# Designing a minibinder for a clostridial ribonuclease P protein

The target is the ribonuclease P protein component from Clostridia.

Target sequence: MKKGERLKNNNDFKKIYNKGKSYVHPLAVLYVLENSLGKNRVGFSVSKRLGNAVQRNRIKRILREVFRHKKDDLKIGYDFILIARPRIKNASYLQIDKAVLGLLNKAKLFEDKRGNS

Starting binder sequence: NLEKYKGLTPDEVAEAAEKLIEKAEKTELFKRMPPSEYDGFVLAAYRIAAAKEPPPKYLKYFQ

The predicted pose of the binder on its target:
């Protein structure tokens, strides 16, 4: 877990919930809010109804890994929240990966790299 | 009506939103929802759980 790339403050989460744009997938919800930090930060929310601590930590680990794999391709200057929905409990790594990819695409958060090939 | 959702933590917001969805999904009104409206319906539940007004067209599902 990299310092400064993770949201840890409940006030940061509340700001994003209040002012951010949101996008829905059957497995997850994405909130996005522009920041002024010159970097991206991400938080993960997994409610207690999704299981015990072991199950919730597994879900958080998968979401973190899936996001980490895409982070260098994203626009800079945004705070993100990925919220696990109940159906994610039975989802494979690949299904969760596709869900996060789809959410980031809906939010138009991938850098446009066309024109240089 | 939104007052009861004030002050929820991020995890509590997610829990409250999914409870609203689960309850609404049991109604006859939901069973007639066009599939294209589902994303907006879910989003409305999350707005309510975050103590924010949802788009009016989805309020009927959360009575």

Every structure and binding outcome here is a model's prediction, and none has been measured.

## Variant 1

Problem: Is predicted binding lower or higher after substituting the starting binder's Glu15 to Tyr, Leu43 to Asn and Tyr46 to Glu?

Solution: Much lower, and no reliable pose emerges. In the reference (the best design so far), Glu15 in helix 2 lies against target Arg49. From helix 4, Leu43 rests on the target's Ser22 and Val24, and Tyr46 on its Val29 and Ile83. Polar replacements probably suit these largely nonpolar strand residues poorly.

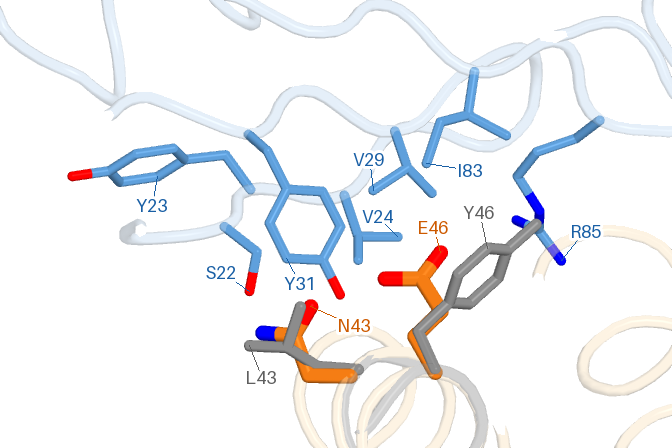
Tyr46 to Glu and Leu43 to Asn, overlaid on the reference pose near target Val24, Val29 and Ile83, with old side chains gray, new ones orange and target residues blue. Each close-up shows one of several predicted models, with close polar atoms joined by dashes; the text goes by what most predictions agree on, which may be fewer bonds.

## Variant 2

Problem: A binder must at least match the reference. Do Tyr38 to Gln and Asp39 to Ile together clear that bar?

Solution: No, the variant is predicted to fall short, and its pose is uncertain. In helix 4, Tyr38 only grazes target Arg85, while Asp39 touches target Val24 and forms a salt bridge with target Lys106. Isoleucine cannot pair with a charge, which may contribute.

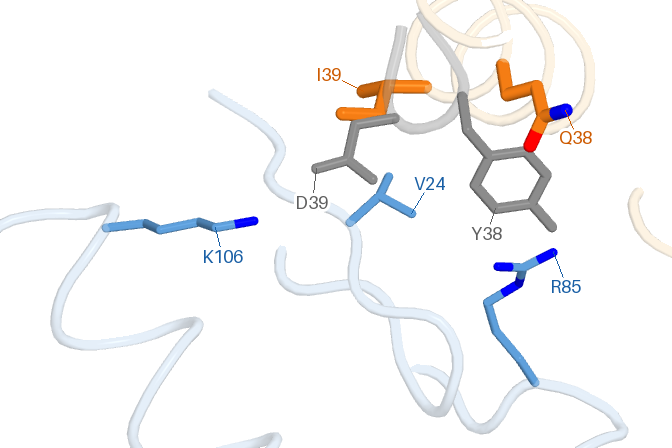
Asp39 to Ile and Tyr38 to Gln, with target Val24, Arg85 and Lys106.

## Variant 3

Problem: Is a variant with Ala14 to Ser and Glu15 to Asp expected to bind worse?

Solution: No, better, and it becomes the reference. The shorter Asp15 keeps its negative charge beside target Arg49 and adds a hydrogen bond to target Ser47. Ser14, like the alanine before it, only brushes the target near Ser45 and Ile83. The new bond is a plausible cause, though neither substitution is tested alone.

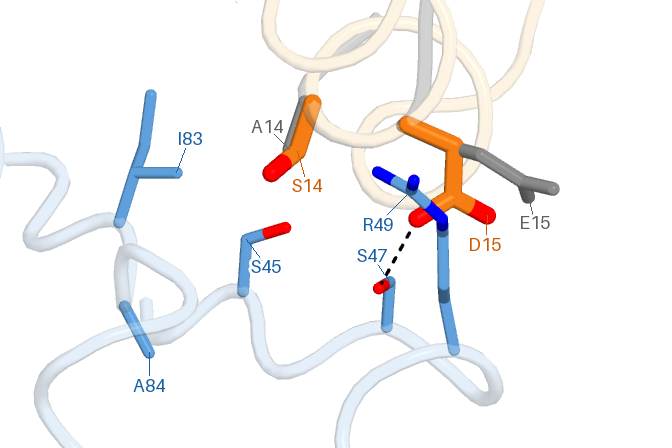
Glu15 to Asp and Ala14 to Ser, with target Ser45, Ser47, Arg49 and Ile83.

## Variant 4

Problem: Is predicted binding enhanced by Asp11 to Glu, Glu25 to Lys and Glu37 to Asp?

Solution: No, it is essentially unaltered, so the reference stays. In helix 2, Glu11 still touches target Ser47 but lacks the hydrogen bond that Asp11 makes to target Ser45, suggesting that bond is dispensable. Binder positions 25 and 37 have no lasting contact before or after.

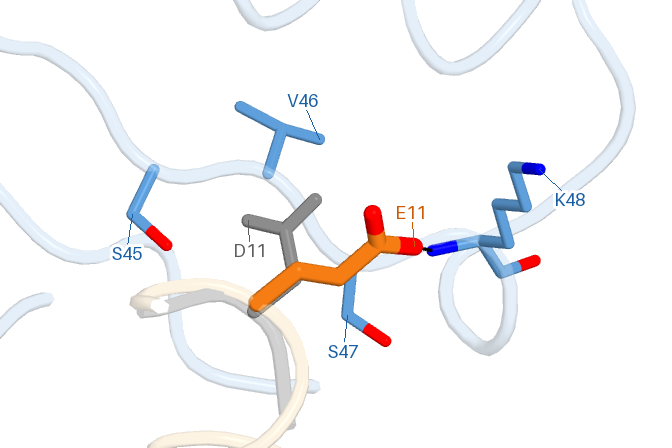
Asp11 to Glu, with target Ser45, Val46, Ser47 and Lys48.

## Variant 5

Problem: Is modelled binding lower or higher after Glu18 to Pro, Lys19 to Phe and Tyr46 to Phe?

Solution: Far lower, with no dependable pose. In the reference, Glu18 forms a salt bridge with target Arg85 and rests on target Pro86, while Lys19 lies along target Arg49. Proline removes the charge and tends to disrupt helices. Phe46 keeps the ring that meets target Val29 and Ile83, but cannot be judged separately.

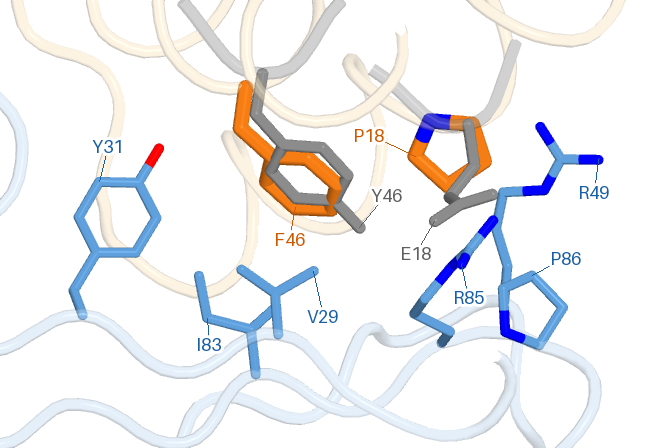
Tyr46 to Phe and Glu18 to Pro, with target Val29, Ile83, Arg85 and Pro86.

## Variant 6

Problem: Does a variant with Ser14 to Trp, Glu18 to Leu and Leu43 to Met at least equal the reference?

Solution: No, it is predicted to fall far short and cannot be placed with confidence. Leu18 cannot form a salt bridge with target Arg85. Tryptophan may crowd the spot where Ser14 skims target Ser45, Ile83 and Ala84, and methionine may fit target Ser22 and Val24 differently from leucine.

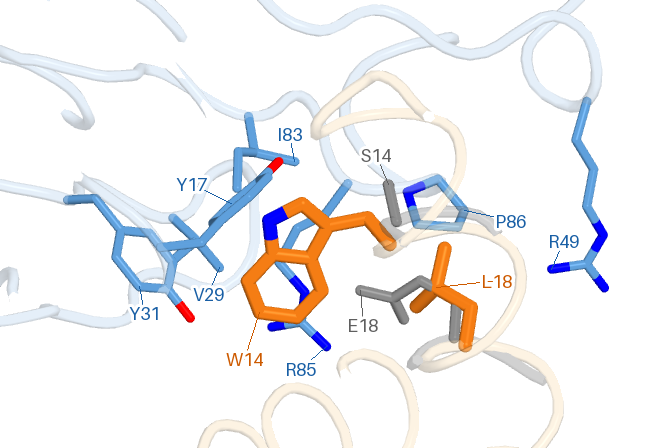
Ser14 to Trp and Glu18 to Leu, overlaid on the reference pose near target Tyr31, Ile83 and Arg85.

## Variant 7

Problem: Are Asp11 to Ser and Ala50 to Gly expected to make binding worse?

Solution: Yes, worse. Ser11 loses the hydrogen bond to target Ser45 and only grazes that region. Gly50 gives up alanine's faint contact with target Tyr17, and binder Lys19 leaves target Arg49. Variant 4 loses the same hydrogen bond harmlessly, so the missing negative charge or glycine's loosening of helix 4 seems a likelier cause.

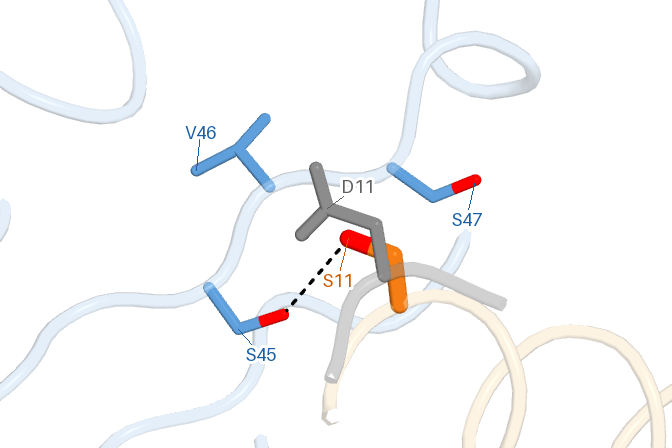
Asp11 to Ser, with target Ser45, Val46 and Ser47.

## Variant 8

Problem: Is computed binding enhanced by Thr9 to Pro, Arg47 to Ala and Ala51 to Gly?

Solution: Yes, greatly, and this variant becomes the reference. The substituted residues' own contacts do not explain it. Loop residues Pro9 and Gly51 have no lasting contact, and Ala47 in helix 4 merely brushes target Tyr31.

Elsewhere, binder Pro10 gains packing against target Asn10 and Lys14, and Leu43 against target Tyr23. Pro10 loses its backbone hydrogen bond to target Tyr17, and Asp11 lets go of target Ser45 and Ser47. Proline may stiffen the start of helix 2, and removing arginine may ease the approach to a positively charged target, but no substitution is isolated.

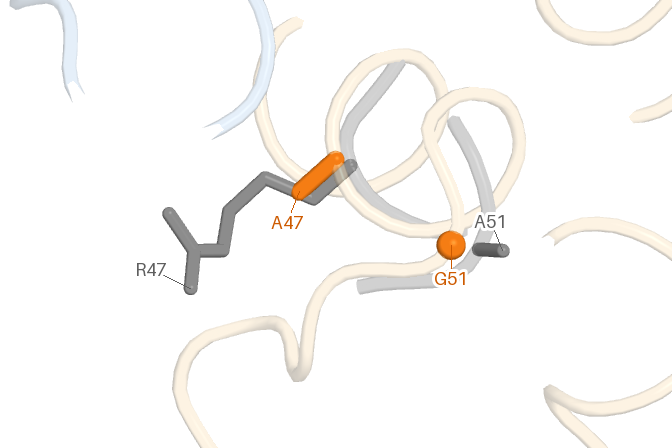
Arg47 to Ala and Ala51 to Gly, with no target residue near enough to draw.

## Variant 9

Problem: Is predicted binding lower or higher after Ile21 to Met, Glu22 to Ala and Ala47 to Met?

Solution: Much lower. Ala22 in helix 2 loses glutamate's salt bridge with target Arg49, a likely contributor. The methionines only graze target Arg85 and Tyr31, as their predecessors do. Binder Leu43 also slips off target Tyr23 and Val24, and Pro10 off target Lys14.

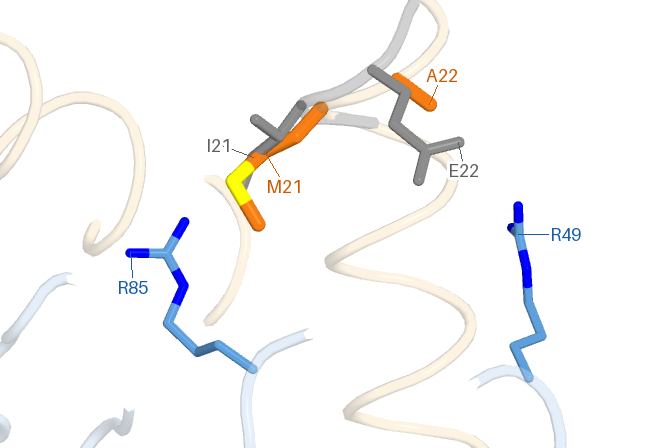
Ile21 to Met and Glu22 to Ala, with target Arg49 and Arg85.

## Variant 10

Problem: Can a variant with Leu8 to Asn, Pro10 to Gly and Glu18 to Ala match the reference?

Solution: No, its predicted binding falls well short. Gly10 lacks the ring that sits against target Asn10, Phe13 and Lys14, and Ala18 loses target Arg85 and Pro86. Loop residue Asn8 drops leucine's faint contact with target Lys14. Hydrogen bonds appear from the Gly10 backbone to target Tyr17 and Ser45, and from binder Asp11 and Ser14 to Ser45, but apparently cannot replace the packing and charge pairing.

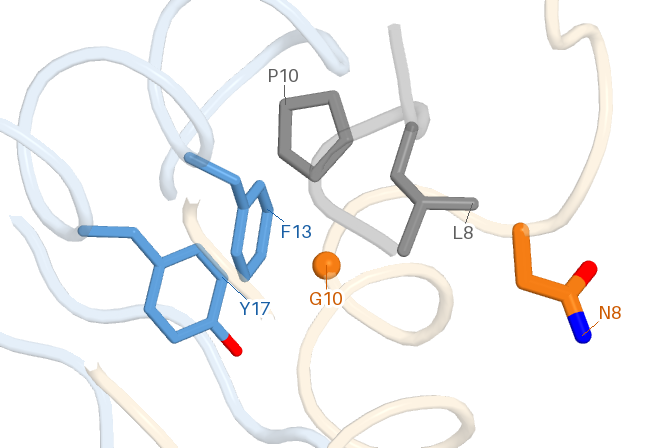
Pro10 to Gly and Leu8 to Asn, with the old binder overlaid on the new pose near target Phe13 and Tyr17.

## Variant 11

Problem: Is a variant with Val13 to Leu and Leu43 to Phe predicted to bind worse?

Solution: Yes, worse. Leu13 in helix 2 rests on target Tyr17 just as valine does. Phe43 keeps target Ser22 but loses Tyr23 and Val24, suggesting that a flat ring fits this strand less well than leucine. Binder Lys19 also leaves target Arg49, and new backbone hydrogen bonds involving binder Tyr46 and Lys52 do not appear to compensate.

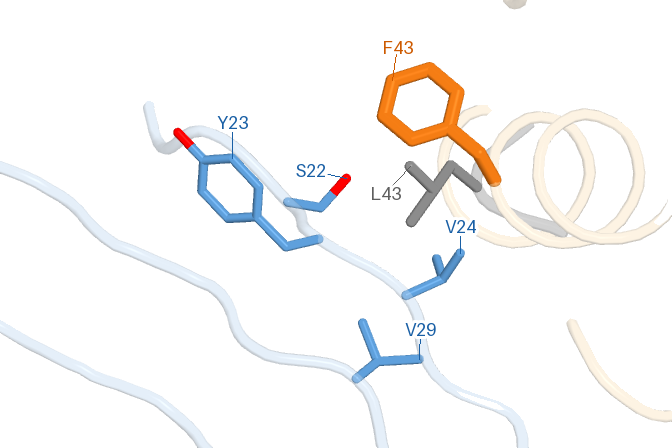
Leu43 to Phe, with target Ser22, Tyr23, Val24 and Val29.

## Variant 12

Problem: Is modelled binding enhanced by Glu18 to Tyr, Lys19 to Ile and Tyr38 to Met?

Solution: No, it is sharply diminished. Tyr18 lies against target Arg49 and Pro86 but has no salt bridge with Arg85. Ile19 preserves the contact with target Arg49, and Met38 loses only a glancing one with target Arg85. Packing at position 18 seems a poor substitute for charge.

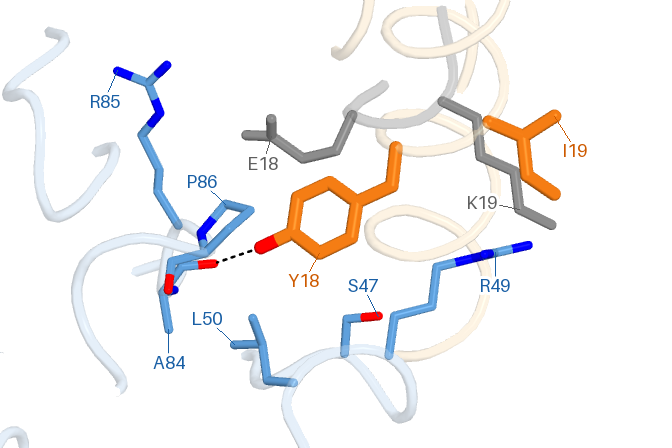
Glu18 to Tyr and Lys19 to Ile, with target Arg49, Arg85 and Pro86.

## Variant 13

Problem: Is computed binding lower or higher after Glu18 to Arg, Tyr38 to Phe and Leu43 to Gln?

Solution: Far lower, and the pose is unreliable. Arg18 would probably repel target Arg85, which glutamate attracts. Gln43 brings a polar group to leucine's seat on target Ser22, Tyr23 and Val24. Phe38 alters a residue with only marginal contact.

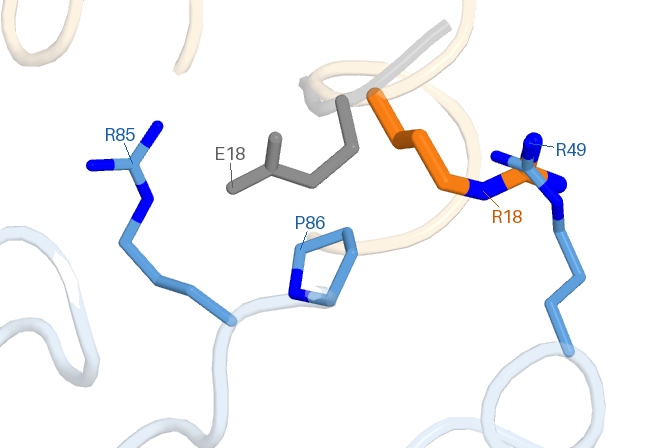
Glu18 to Arg, overlaid on the reference pose near target Arg49, Arg85 and Pro86.

## Variant 14

Problem: Do Glu18 to Gln, Asp39 to Glu and Val42 to Ile give a binder at least as good as the reference?

Solution: No, it is predicted to be far weaker. Gln18 has nearly glutamate's shape and still touches target Pro86, but loses the salt bridge with Arg85. In helix 4, Ile42 keeps valine's contacts with target Val24 and Arg85, and Glu39 makes a salt bridge with target Lys106 that this reference lacks. The missing charge at position 18 is the leading suspect.

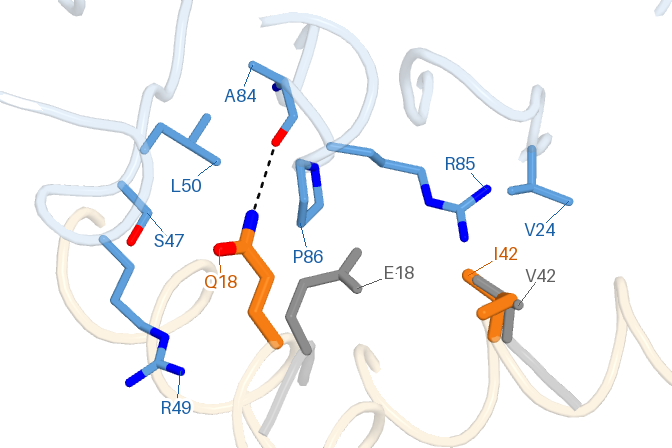
Glu18 to Gln and Val42 to Ile, with target Val24, Arg85 and Pro86.

## Variant 15

Problem: Are Val42 to Phe and Leu43 to Lys expected to worsen binding?

Solution: Yes, severely, leaving no trustworthy pose. Both original side chains lie against target Val24. Phenylalanine may be too large for valine's place beside target Arg85, and lysine would bring a charge onto the strand that leucine covers.

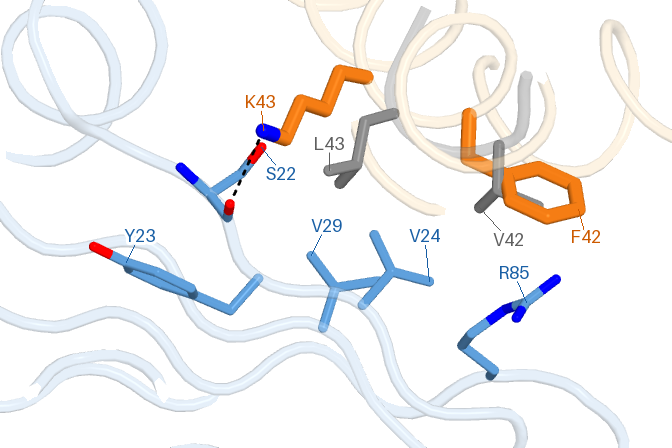
Leu43 to Lys and Val42 to Phe, with target Ser22, Tyr23, Val24 and Arg85.

## Variant 16

Problem: Is predicted binding enhanced by Tyr38 to His and Asp39 to Glu?

Solution: No, it is about the same, and the reference stays. His38 loses a faint contact with target Arg85. Glu39 keeps target Val24 and adds the salt bridge to Lys106, without net benefit. Its tolerance here suggests that the drop in variant 14 comes from position 18 or 42.

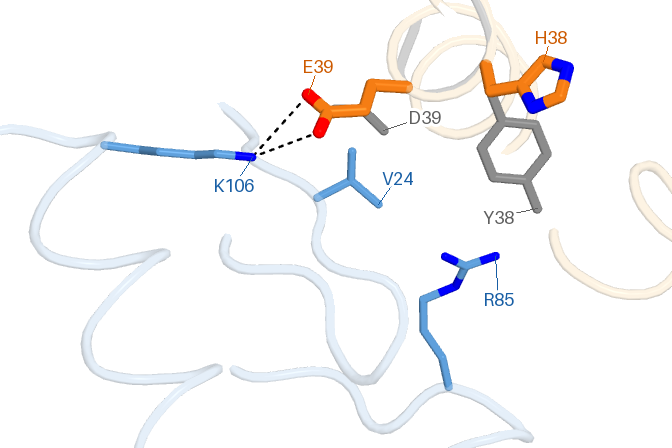
Asp39 to Glu and Tyr38 to His, with target Val24, Arg85 and Lys106.

## What the target wants from a binder

The best design is variant 8, carrying Thr9 to Pro, Ala14 to Ser, Glu15 to Asp, Arg47 to Ala and Ala51 to Gly. It has a confidently modelled interface and is predicted to bind far better than the starting binder.

Final sequence: NLEKYKGLPPDEVSDAAEKLIEKAEKTELFKRMPPSEYDGFVLAAYAIAAGKEPPPKYLKYFQ

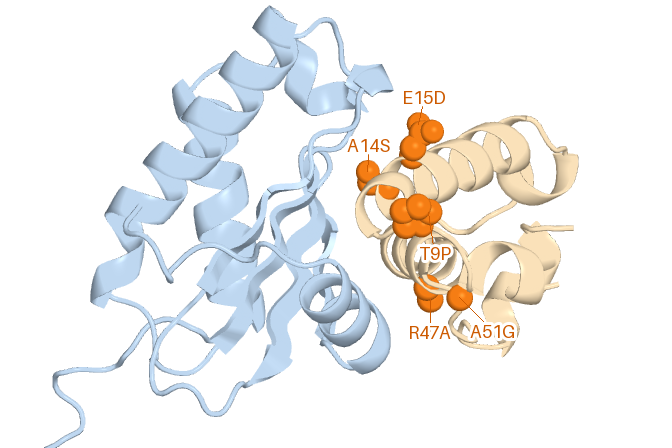
The final complex, with the target pale blue, the binder pale orange and side chains that differ from the start as orange spheres.

Every variant combines substitutions, so preferences at single positions are inferences. Along helix 2, the predictions favor acidic side chains facing the target's arginines: Glu18 at Arg85, and Asp15 and Glu22 at Arg49. They also favor keeping Pro10 against target Asn10, Phe13 and Lys14, and Val13 on target Tyr17.

Along helix 4, they favor closely fitting hydrophobic residues: Val42 and Leu43 over target Val24, and Tyr46 over target Val29, Tyr31 and Ile83. Small Ala47 and Ala50 follow, and Lys52 in the next loop holds target Asn18. Position 39 appears to accept either acid.

The predictions argue against removing the charge at binder position 18 or 22, placing bulky rings at 14 or 42, and replacing Leu43, whether with a polar residue or another hydrophobic one.